# Reviewing nanobody mutations against a putative bacterial transcriptional regulator

A tyrosine sits among the leucines of one helix of the target, a putative transcriptional regulator from bacteria. The sequence used may represent just one domain of the protein.

Target sequence: MSLLKNKYRDSNNFNQMIVDCLGCKWTVLLLENIALGTNRPGKLAKVADGLTTKVLNQCLKRMIDYEILEKRSFSEIPPRVEYYLTPFGLELYQLLLELKNVHKKYFVASVET

Starting nanobody (VHH) sequence: QVQLVESGGGVVQTGDSLMLSCTVSGHISSISTVGWFRQTPRKQREFVAAIFWSNNAAIYGNSVKGRFTVSRDNAKNMVYLRMNSLKPEDTAVYFCAVDLYGRTFLAKAEEYDYWGQGTQVTVSS

Computed backbone of the complex, before any changes:
Amino acid sequence: MSLLKNKYRDSNNFNQMIVDCLGCKWTVLLLENIALGTNRPGKLAKVADGLTTKVLNQCLKRMIDYEILEKRSFSEIPPRVEYYLTPFGLELYQLLLELKNVHKKYFVASVET
Amino acid sequence: QVQLVESGGGVVQTGDSLMLSCTVSGHISSISTVGWFRQTPRKQREFVAAIFWSNNAAIYGNSVKGRFTVSRDNAKNMVYLRMNSLKPEDTAVYFCAVDLYGRTFLAKAEEYDYWGQGTQVTVSS
Repeated sequence: MSLLKNKYRDSNNFNQMIVDCLGCKWTVLLLENIALGTNRPGKLAKVADGLTTKVLNQCLKRMIDYEILEKRSFSEIPPRVEYYLTPFGLELYQLLLELKNVHKKYFVASVET
Repeated sequence: QVQLVESGGGVVQTGDSLMLSCTVSGHISSISTVGWFRQTPRKQREFVAAIFWSNNAAIYGNSVKGRFTVSRDNAKNMVYLRMNSLKPEDTAVYFCAVDLYGRTFLAKAEEYDYWGQGTQVTVSS
């Protein structure tokens, strides 16, 4: 654990962020849902077939560790937890959408009309 | 201060395509996002799509994903909403709106600072 934590603090941390966060098949879907206002864990667990609570929590934790998301806890009964894109997370999401468009340009037919 | 004018609305048939335009003028240097919303009587404004001003990347509401495309002409400061495979459920007044500051909830109408007056789209059965 300590060795992996120290590796994330390295100046070359970008490549590890790409592997850890963008290697999760749910990352773009989760960021999209959070940006659109679906930001509670119970609702996020339902956004796709095959997304388990365990995998969801792992993806969210990694995105928090890289400061892509922040978690807010509210004192309610029952307790309420919400996830928010940070300013860095919002800029990263914009870039991920551009990457998705580049992929679409070469591997999915565009509708121009 | 930003001014928005929508155009291109009209009456079409189910399955048709239509393209809406939003002309953006005024103090445009602070724009973060341009969004498209739509409203039917007795309902709150529904998020349709948005385009990031910085790189023209787009995000879509679930009801229109795969059918609608948002794009921008950088030279003319115009944003377009191309609507394909239209359904009667798409009948609404369509608005464009500007978010100046890059807020985290892009689908929330309350987060947008300036609004156009809207253009009517009617899709007949």

Nothing here was measured: all structures and binding effects were computational predictions. Residues are numbered sequentially along each chain, without an antibody numbering scheme. A script chose the mutations and applied them to the running best, initially the starting nanobody, which had no reliably modelled binding position.

## Candidate 1: Gly102Tyr

Gly102, in the nanobody's CDR3 loop, had no assignable contacts when it was replaced with tyrosine. The predicted interface was about as good as that of the running best, which stayed in place. The nanobody's position remained uncertain, leaving no structural basis for judging the new ring.

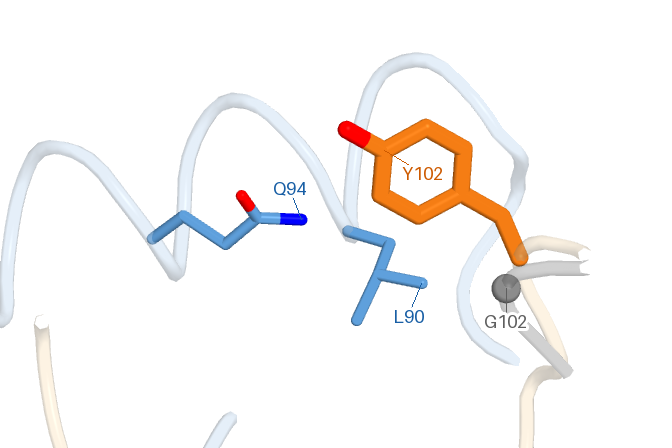
Gly102Tyr near target Leu90 and Gln94, with the old side chain in gray, the new one in orange and target residues in blue. Here and below, any dashes link polar atoms that lie close in one sampled model; a bond that most other predictions lack is treated as absent in the text.

## Candidate 2: Phe52Trp

Phe52, in CDR2, likewise had no known partners and was enlarged to tryptophan. Predicted affinity went up, and this became the running best. The complex now took on a definite arrangement, with Trp52 against Tyr93, Gln94 and Leu97 of a target helix. The broader ring probably covered enough of this largely nonpolar surface to anchor the nanobody.

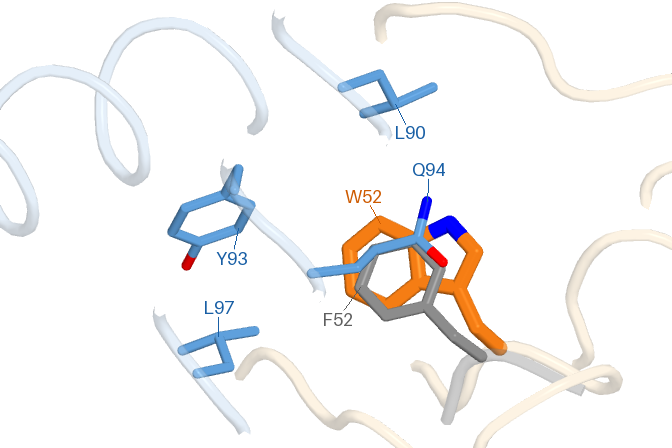
Phe52Trp with target Leu90, Tyr93, Gln94 and Leu97.

## Candidate 3: Phe105Ile and Leu106Ile

In CDR3, Phe105 lay against target Gly37 and Tyr84, while Leu106 formed a backbone-to-backbone hydrogen bond with target Ala35. The variant with isoleucine at both positions was predicted to be a much stronger binder, and both mutations were carried forward.

Those contacts persisted, while nanobody Ala57 lost its contact with target Leu97, so the contacts did not explain the gain. Isoleucine branches close to the backbone and may have steadied the loop, but neither mutation was tested alone.

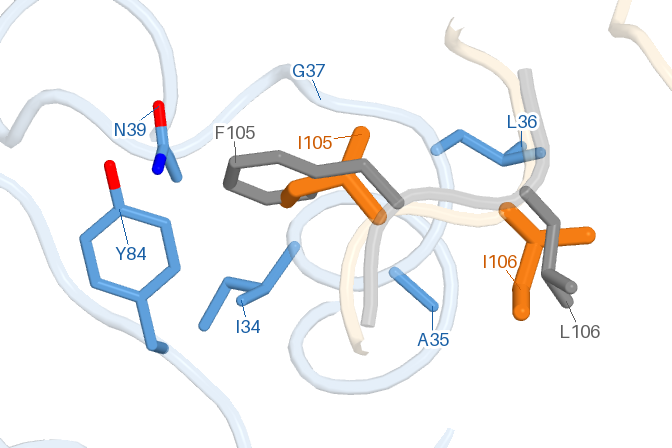
Phe105Ile and Leu106Ile with target Ala35, Leu36, Gly37 and Tyr84.

## Candidate 4: Trp52Asn and Ile59Met

Trp52 now rested on target Leu90, Tyr93 and Gln94, and Ile59, also in CDR2, on target Leu36 and Tyr93. With asparagine and methionine in their places, the interface was expected to become much weaker, and the pair was dropped. The nanobody could no longer be placed reliably. Both mutations altered the packing around target Tyr93, and their effects could not be separated.

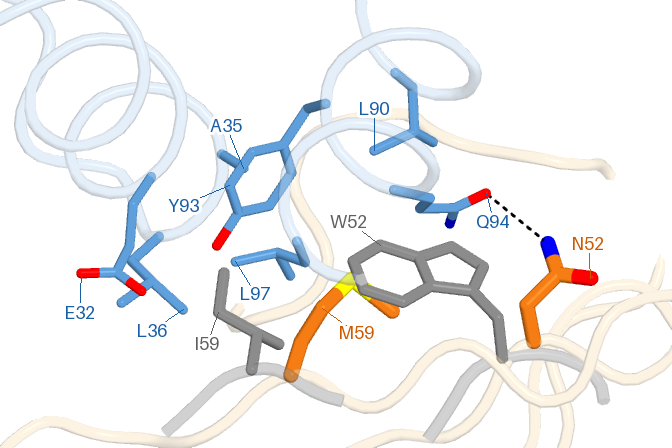
Trp52Asn and Ile59Met with target Leu36, Leu90, Tyr93, Gln94 and Leu97.

## Candidate 5: Trp52Thr

Threonine alone replaced Trp52, the ring covering target Leu90, Tyr93 and Gln94. The modelled interface was far worse than that of the running best, so tryptophan stayed. No dependable binding position emerged, probably because threonine was too short to span that stretch of helix.

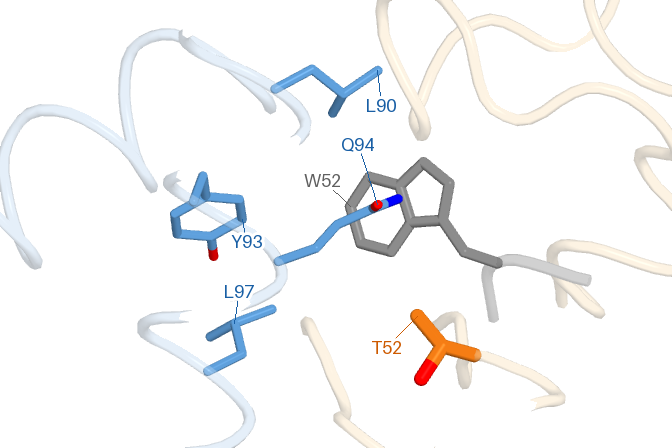
Trp52Thr with target Leu90, Tyr93, Gln94 and Leu97.

## Candidate 6: Trp52Ser

The same tryptophan, with the same helix contacts, was changed to serine. Predicted affinity fell sharply, and the mutation was discarded. The arrangement of the complex was again uncertain, suggesting that a small hydroxyl side chain could not replace the ring's buried surface.

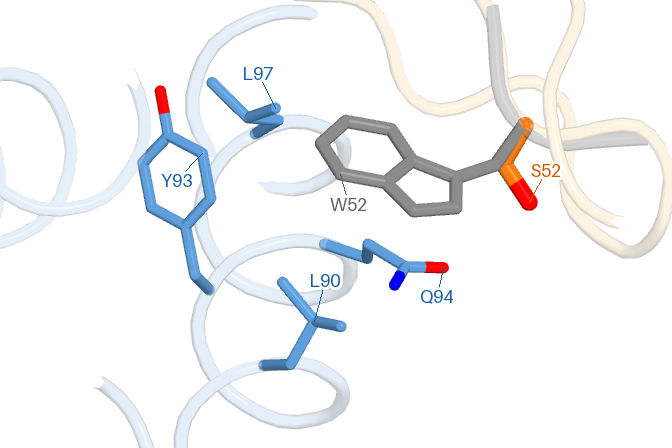
Trp52Ser laid onto the earlier design's pose, with target Leu90, Tyr93, Gln94 and Leu97.

## Candidate 7: Ala107Trp

Ala107, a CDR3 residue touching target Leu36, became tryptophan. This variant was predicted to be a far weaker binder than the running best and was not kept. Trp107 reached both Leu36 and Gly37, but neighboring Ile106 lost its backbone hydrogen bond to target Ala35. The bulky ring probably pushed the loop away, trading a close backbone pairing for extra side-chain contact.

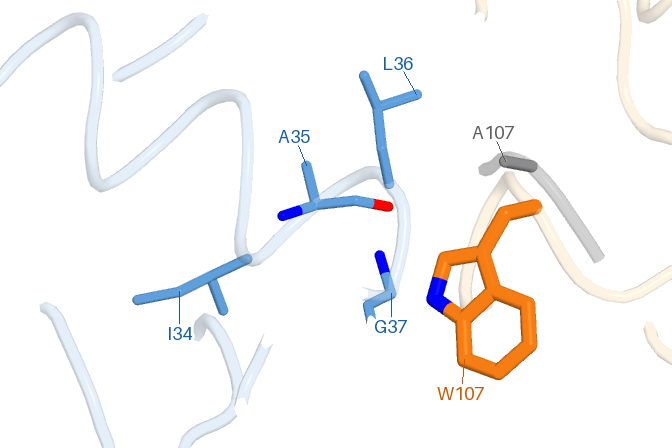
Ala107Trp with target Ile34, Ala35, Leu36 and Gly37.

## Candidate 8: Ser54Gln and Ile59Asn

In CDR2, Ser54 grazed target Gln94, while Ile59 sat against target Leu36 and Tyr93. Under Ser54Gln and Ile59Asn, the interface was expected to weaken greatly, and neither was retained. The model gave no trustworthy placement. A polar amide may have suited the greasy surroundings of position 59 poorly, although Gln54 could also have contributed.

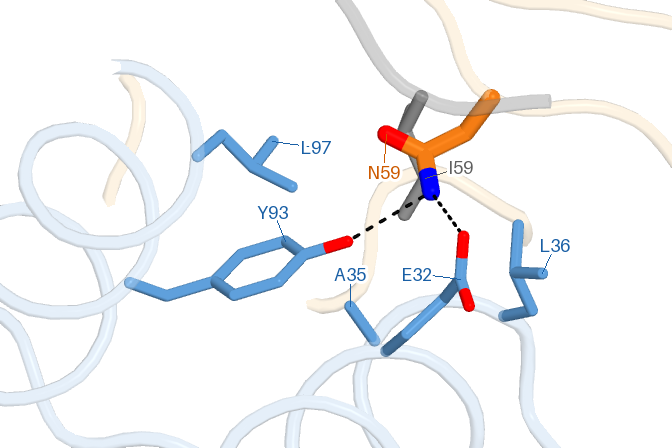
Ile59Asn with target Glu32, Ala35, Leu36, Tyr93 and Leu97.

## Candidate 9: Trp52Asn and Ile105Phe

Trp52, on target Leu90, Tyr93 and Gln94, became asparagine, while Ile105, on target Gly37 and Tyr84, reverted to phenylalanine. The predicted interface was much poorer than that of the running best, and the pair was rejected. The binding position became uncertain. That matched the other losses of Trp52, so it revealed little about Phe105 itself.

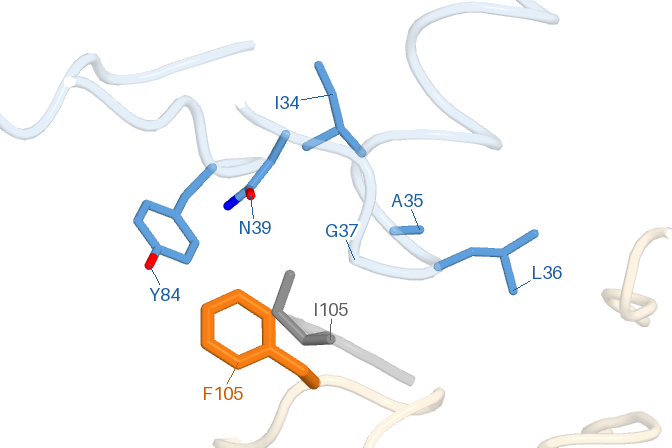
Ile105Phe laid onto the earlier design's pose, with target Ala35, Leu36, Gly37 and Tyr84.

## Candidate 10: Trp52Gln

Glutamine took the place of Trp52 over target Leu90, Tyr93 and Gln94. Computed affinity dropped steeply, leaving the running best unchanged. No convincing complex was modelled. Glutamine reaches farther than serine or threonine, but presumably lacked the broad, flat face needed here.

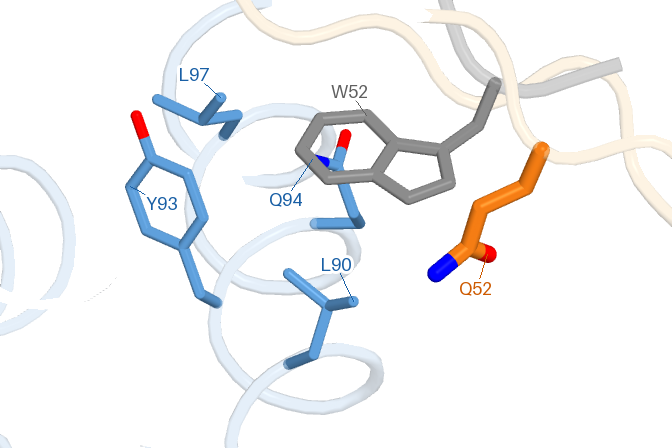
Trp52Gln with target Leu90, Tyr93, Gln94 and Leu97.

## Candidate 11: Thr104Ser

Thr104, in CDR3, touched Leu85 on a target strand, and changing it to serine removed a methyl group. The variant was predicted to be a stronger binder and became the running best. Ser104 contacted both Tyr84 and Leu85 and hydrogen-bonded to the Leu85 backbone. Losing the methyl probably let the residue settle closer to the strand.

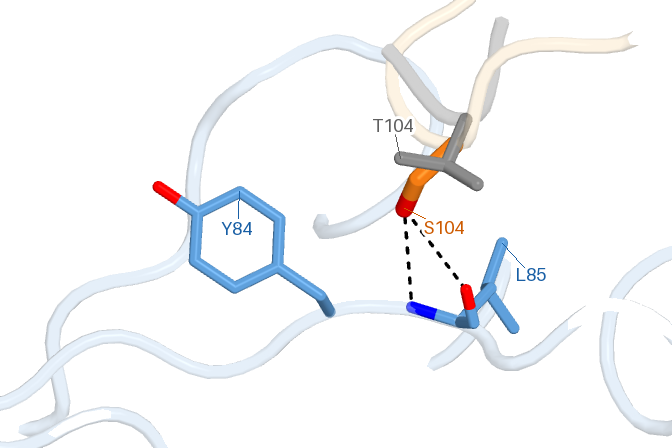
Thr104Ser with target Tyr84 and Leu85.

## Candidate 12: Trp52Gln

In the design carrying Ser104, Trp52 lay on target Tyr93 and Gln94 and was again changed to glutamine. The interface was expected to become far weaker, and tryptophan was retained. The nanobody had no reliable placement, so the improved strand contact apparently could not compensate for losing the ring.

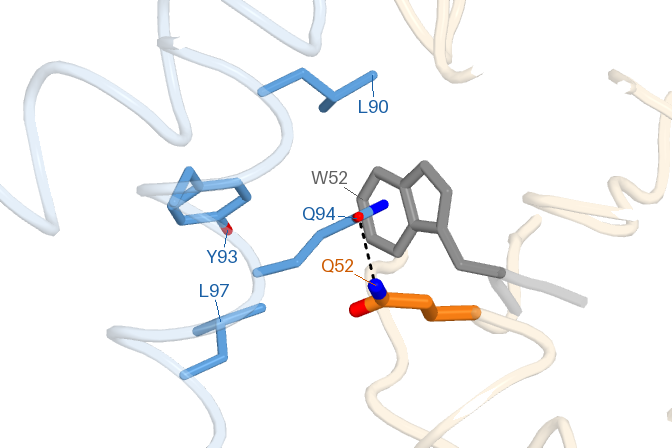
Trp52Gln with target Leu90, Tyr93, Gln94 and Leu97.

## Candidate 13: Ser54Gly and Ile105Leu

Ser54, which brushed target Gln94, became glycine, and Ile105, against target Gly37 and Tyr84, became leucine. The modelled interface was worse than that of the running best, and both were set aside. Gly54 made no consistent contact, and Leu105 kept Tyr84 but lost Gly37. Either a looser CDR2 or leucine's different branching could have been responsible.

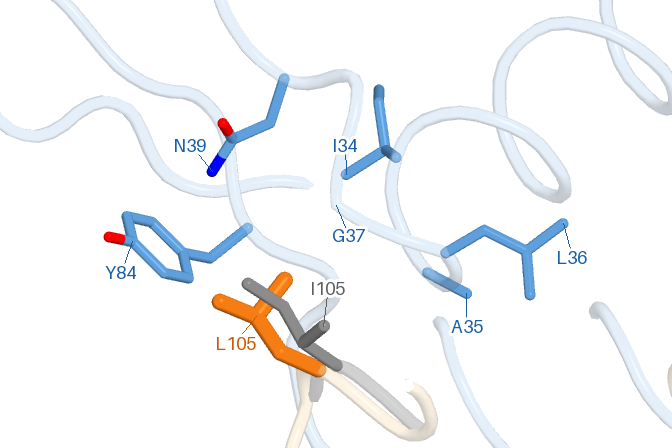
Ile105Leu with target Ala35, Leu36, Gly37 and Tyr84.

## Candidate 14: Tyr101Glu

Tyr101, in CDR3, had no persistent target contact and was changed to glutamate. Predicted affinity stayed roughly level, and the running best kept its tyrosine. Glu101 found no regular partner either, which probably explained why such a large chemical change mattered so little.

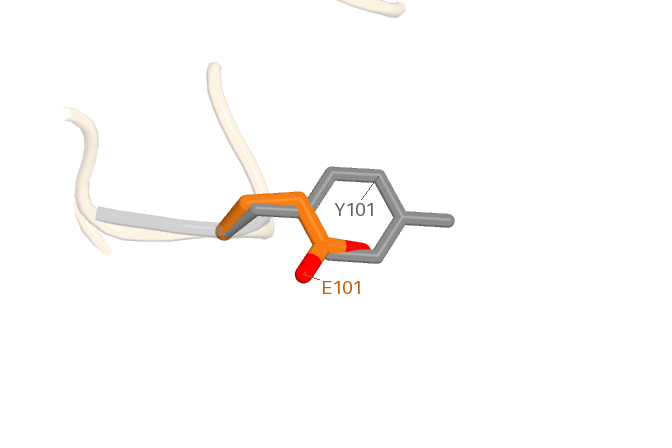
Tyr101Glu, with no target residue close enough to be drawn.

## Candidate 15: Arg103Asp and Ser104Thr

Arg103, in CDR3, only skimmed target Leu90, while Ser104 touched target Tyr84 and Leu85 and bonded to the Leu85 backbone. With aspartate at 103 and threonine back at 104, the variant was predicted to bind much more weakly and was dropped.

Its binding position was unresolved. The otherwise identical design from candidate 3 had docked with Thr104, which pointed to Asp103 as the cause of that uncertainty. Arginine's slight contact did not explain why.

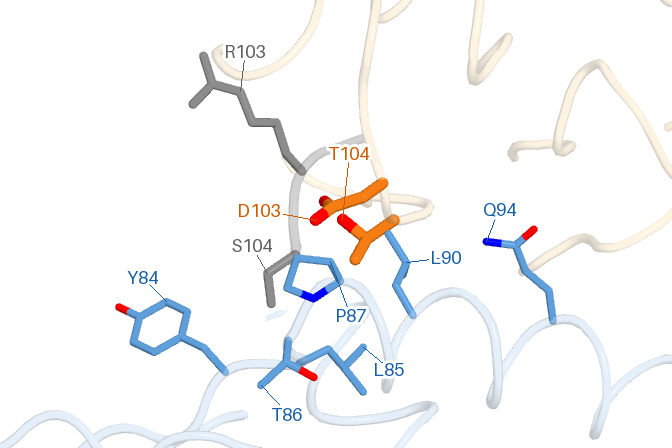
Arg103Asp and Ser104Thr laid onto the earlier design's pose, with target Tyr84, Leu85, Pro87 and Leu90.

## Candidate 16: Ile59Tyr

Ile59, nestled against target Leu36 and Tyr93, was replaced with tyrosine. The interface was expected to become much weaker, so isoleucine remained. The complex could not be modelled with confidence. The space probably suited a compact aliphatic side chain better than a long, rigid ring.

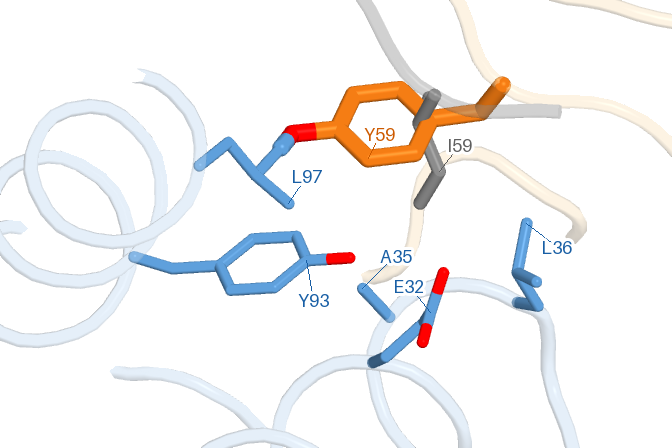
Ile59Tyr with target Glu32, Ala35, Leu36, Tyr93 and Leu97.

## Candidate 17: Gly102Tyr

Gly102, now in marginal contact with target Leu90, was again changed to tyrosine. The predicted interface was better than that of the running best, and the mutation was carried forward.

Tyr102 lay against target Pro87, Leu90 and Glu91, with hydrogen bonds to the Glu91 backbone and to Gln94. Its ring and hydroxyl suited this mix of nonpolar and polar groups. The same mutation had made little difference in candidate 1, suggesting that it paid off only once other residues held the loop against the helix.

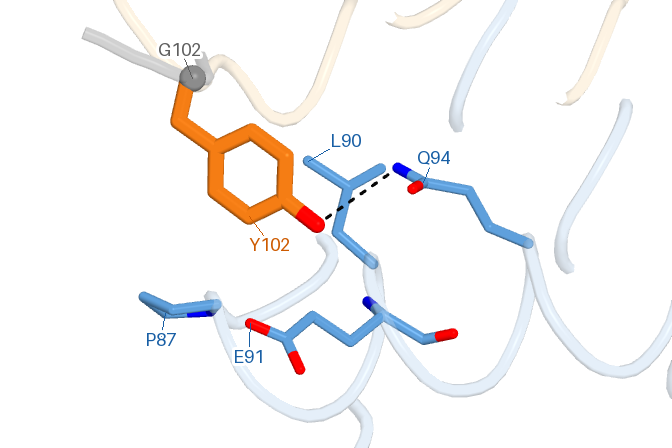
Gly102Tyr with target Pro87, Leu90, Glu91 and Gln94.

## Candidate 18: Arg103Ile

Arg103, still at the fringe of target Leu90, became isoleucine. Computed affinity went down sharply, and arginine stayed. Ile103 touched Leu90 just as lightly, but neighboring Tyr102 lost its packing on Glu91 and its hydrogen bonds to Glu91 and Gln94. Together with the aspartate result, this suggested that Arg103 supported the loop's shape or charge balance.

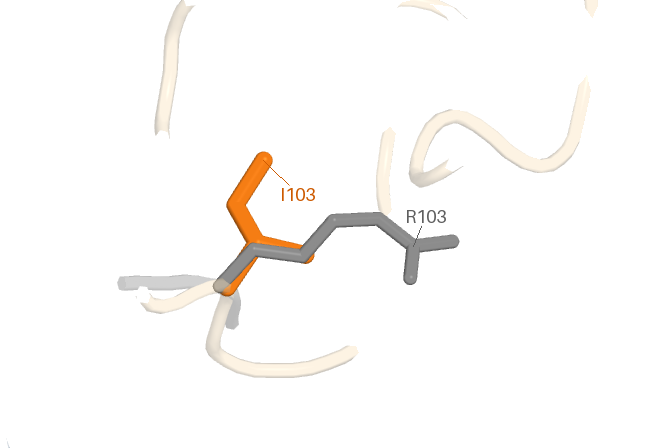
Arg103Ile, with no target residue close enough to be drawn.

## Candidate 19: Thr33Ile

Thr33, in CDR1, had no lasting target contact and was changed to isoleucine. The variant was predicted to be a far weaker binder than the running best and was discarded.

Ile33 grazed target Leu90, and new contacts appeared between nanobody Trp52 and target Leu97, Asn55 and target Glu98, and Ile106 and target Leu90. However, Tyr102 lost its hydrogen bonds to Glu91 and Gln94. The larger side chain probably shifted the interface, and the added packing did not appear to repay those bonds.

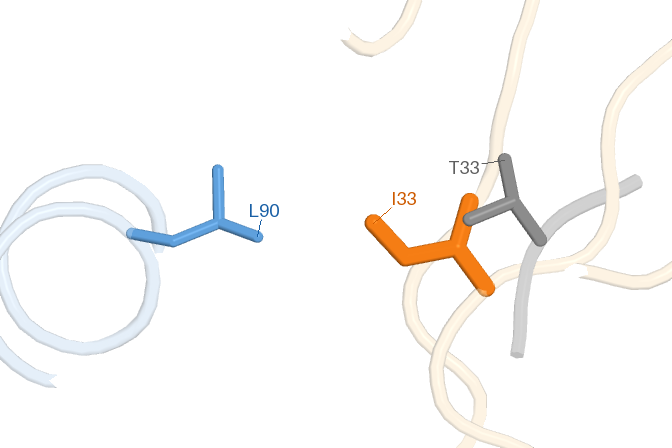
Thr33Ile with target Leu90.

## What the predictions favored

The best design overall was candidate 17, carrying Phe52Trp, Gly102Tyr, Thr104Ser, Phe105Ile and Leu106Ile. It was predicted to bind far better than the starting nanobody, with a confidently modelled interface.

Final sequence: QVQLVESGGGVVQTGDSLMLSCTVSGHISSISTVGWFRQTPRKQREFVAAIWWSNNAAIYGNSVKGRFTVSRDNAKNMVYLRMNSLKPEDTAVYFCAVDLYYRSIIAKAEEYDYWGQGTQVTVSS

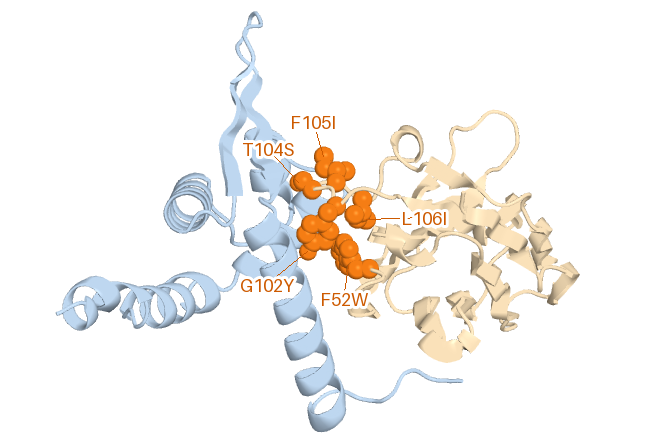
The final complex, with the target in pale blue, the nanobody in pale orange and side chains that differ from the start as orange spheres.

On the target helix, the predictions favored a broad aromatic ring at nanobody position 52 against Tyr93 and Gln94, and a tyrosine at 102 that both packed and hydrogen-bonded along Pro87, Leu90, Glu91 and Gln94. Target Leu36 and Tyr93 suited a compact hydrophobic residue at 59.

Along the target's strand and loop, they favored serine at 104 for the Leu85 backbone, and a small residue at 107 that preserved the backbone bond between position 106 and Ala35. Isoleucines at 105 and 106 were favored as a pair. Nanobody Asn55 and Ala57 also met target Gln94, while framework Phe47 touched target Leu36 and Lys65 formed a salt bridge with target Glu32, though none of these four was mutated.

The predictions argued against smaller polar residues at 52, tyrosine at 59 and tryptophan at 107. They also favored keeping Thr33 and Arg103, which made little or no contact themselves but whose replacement by isoleucine cost Tyr102 its hydrogen bonds to the target.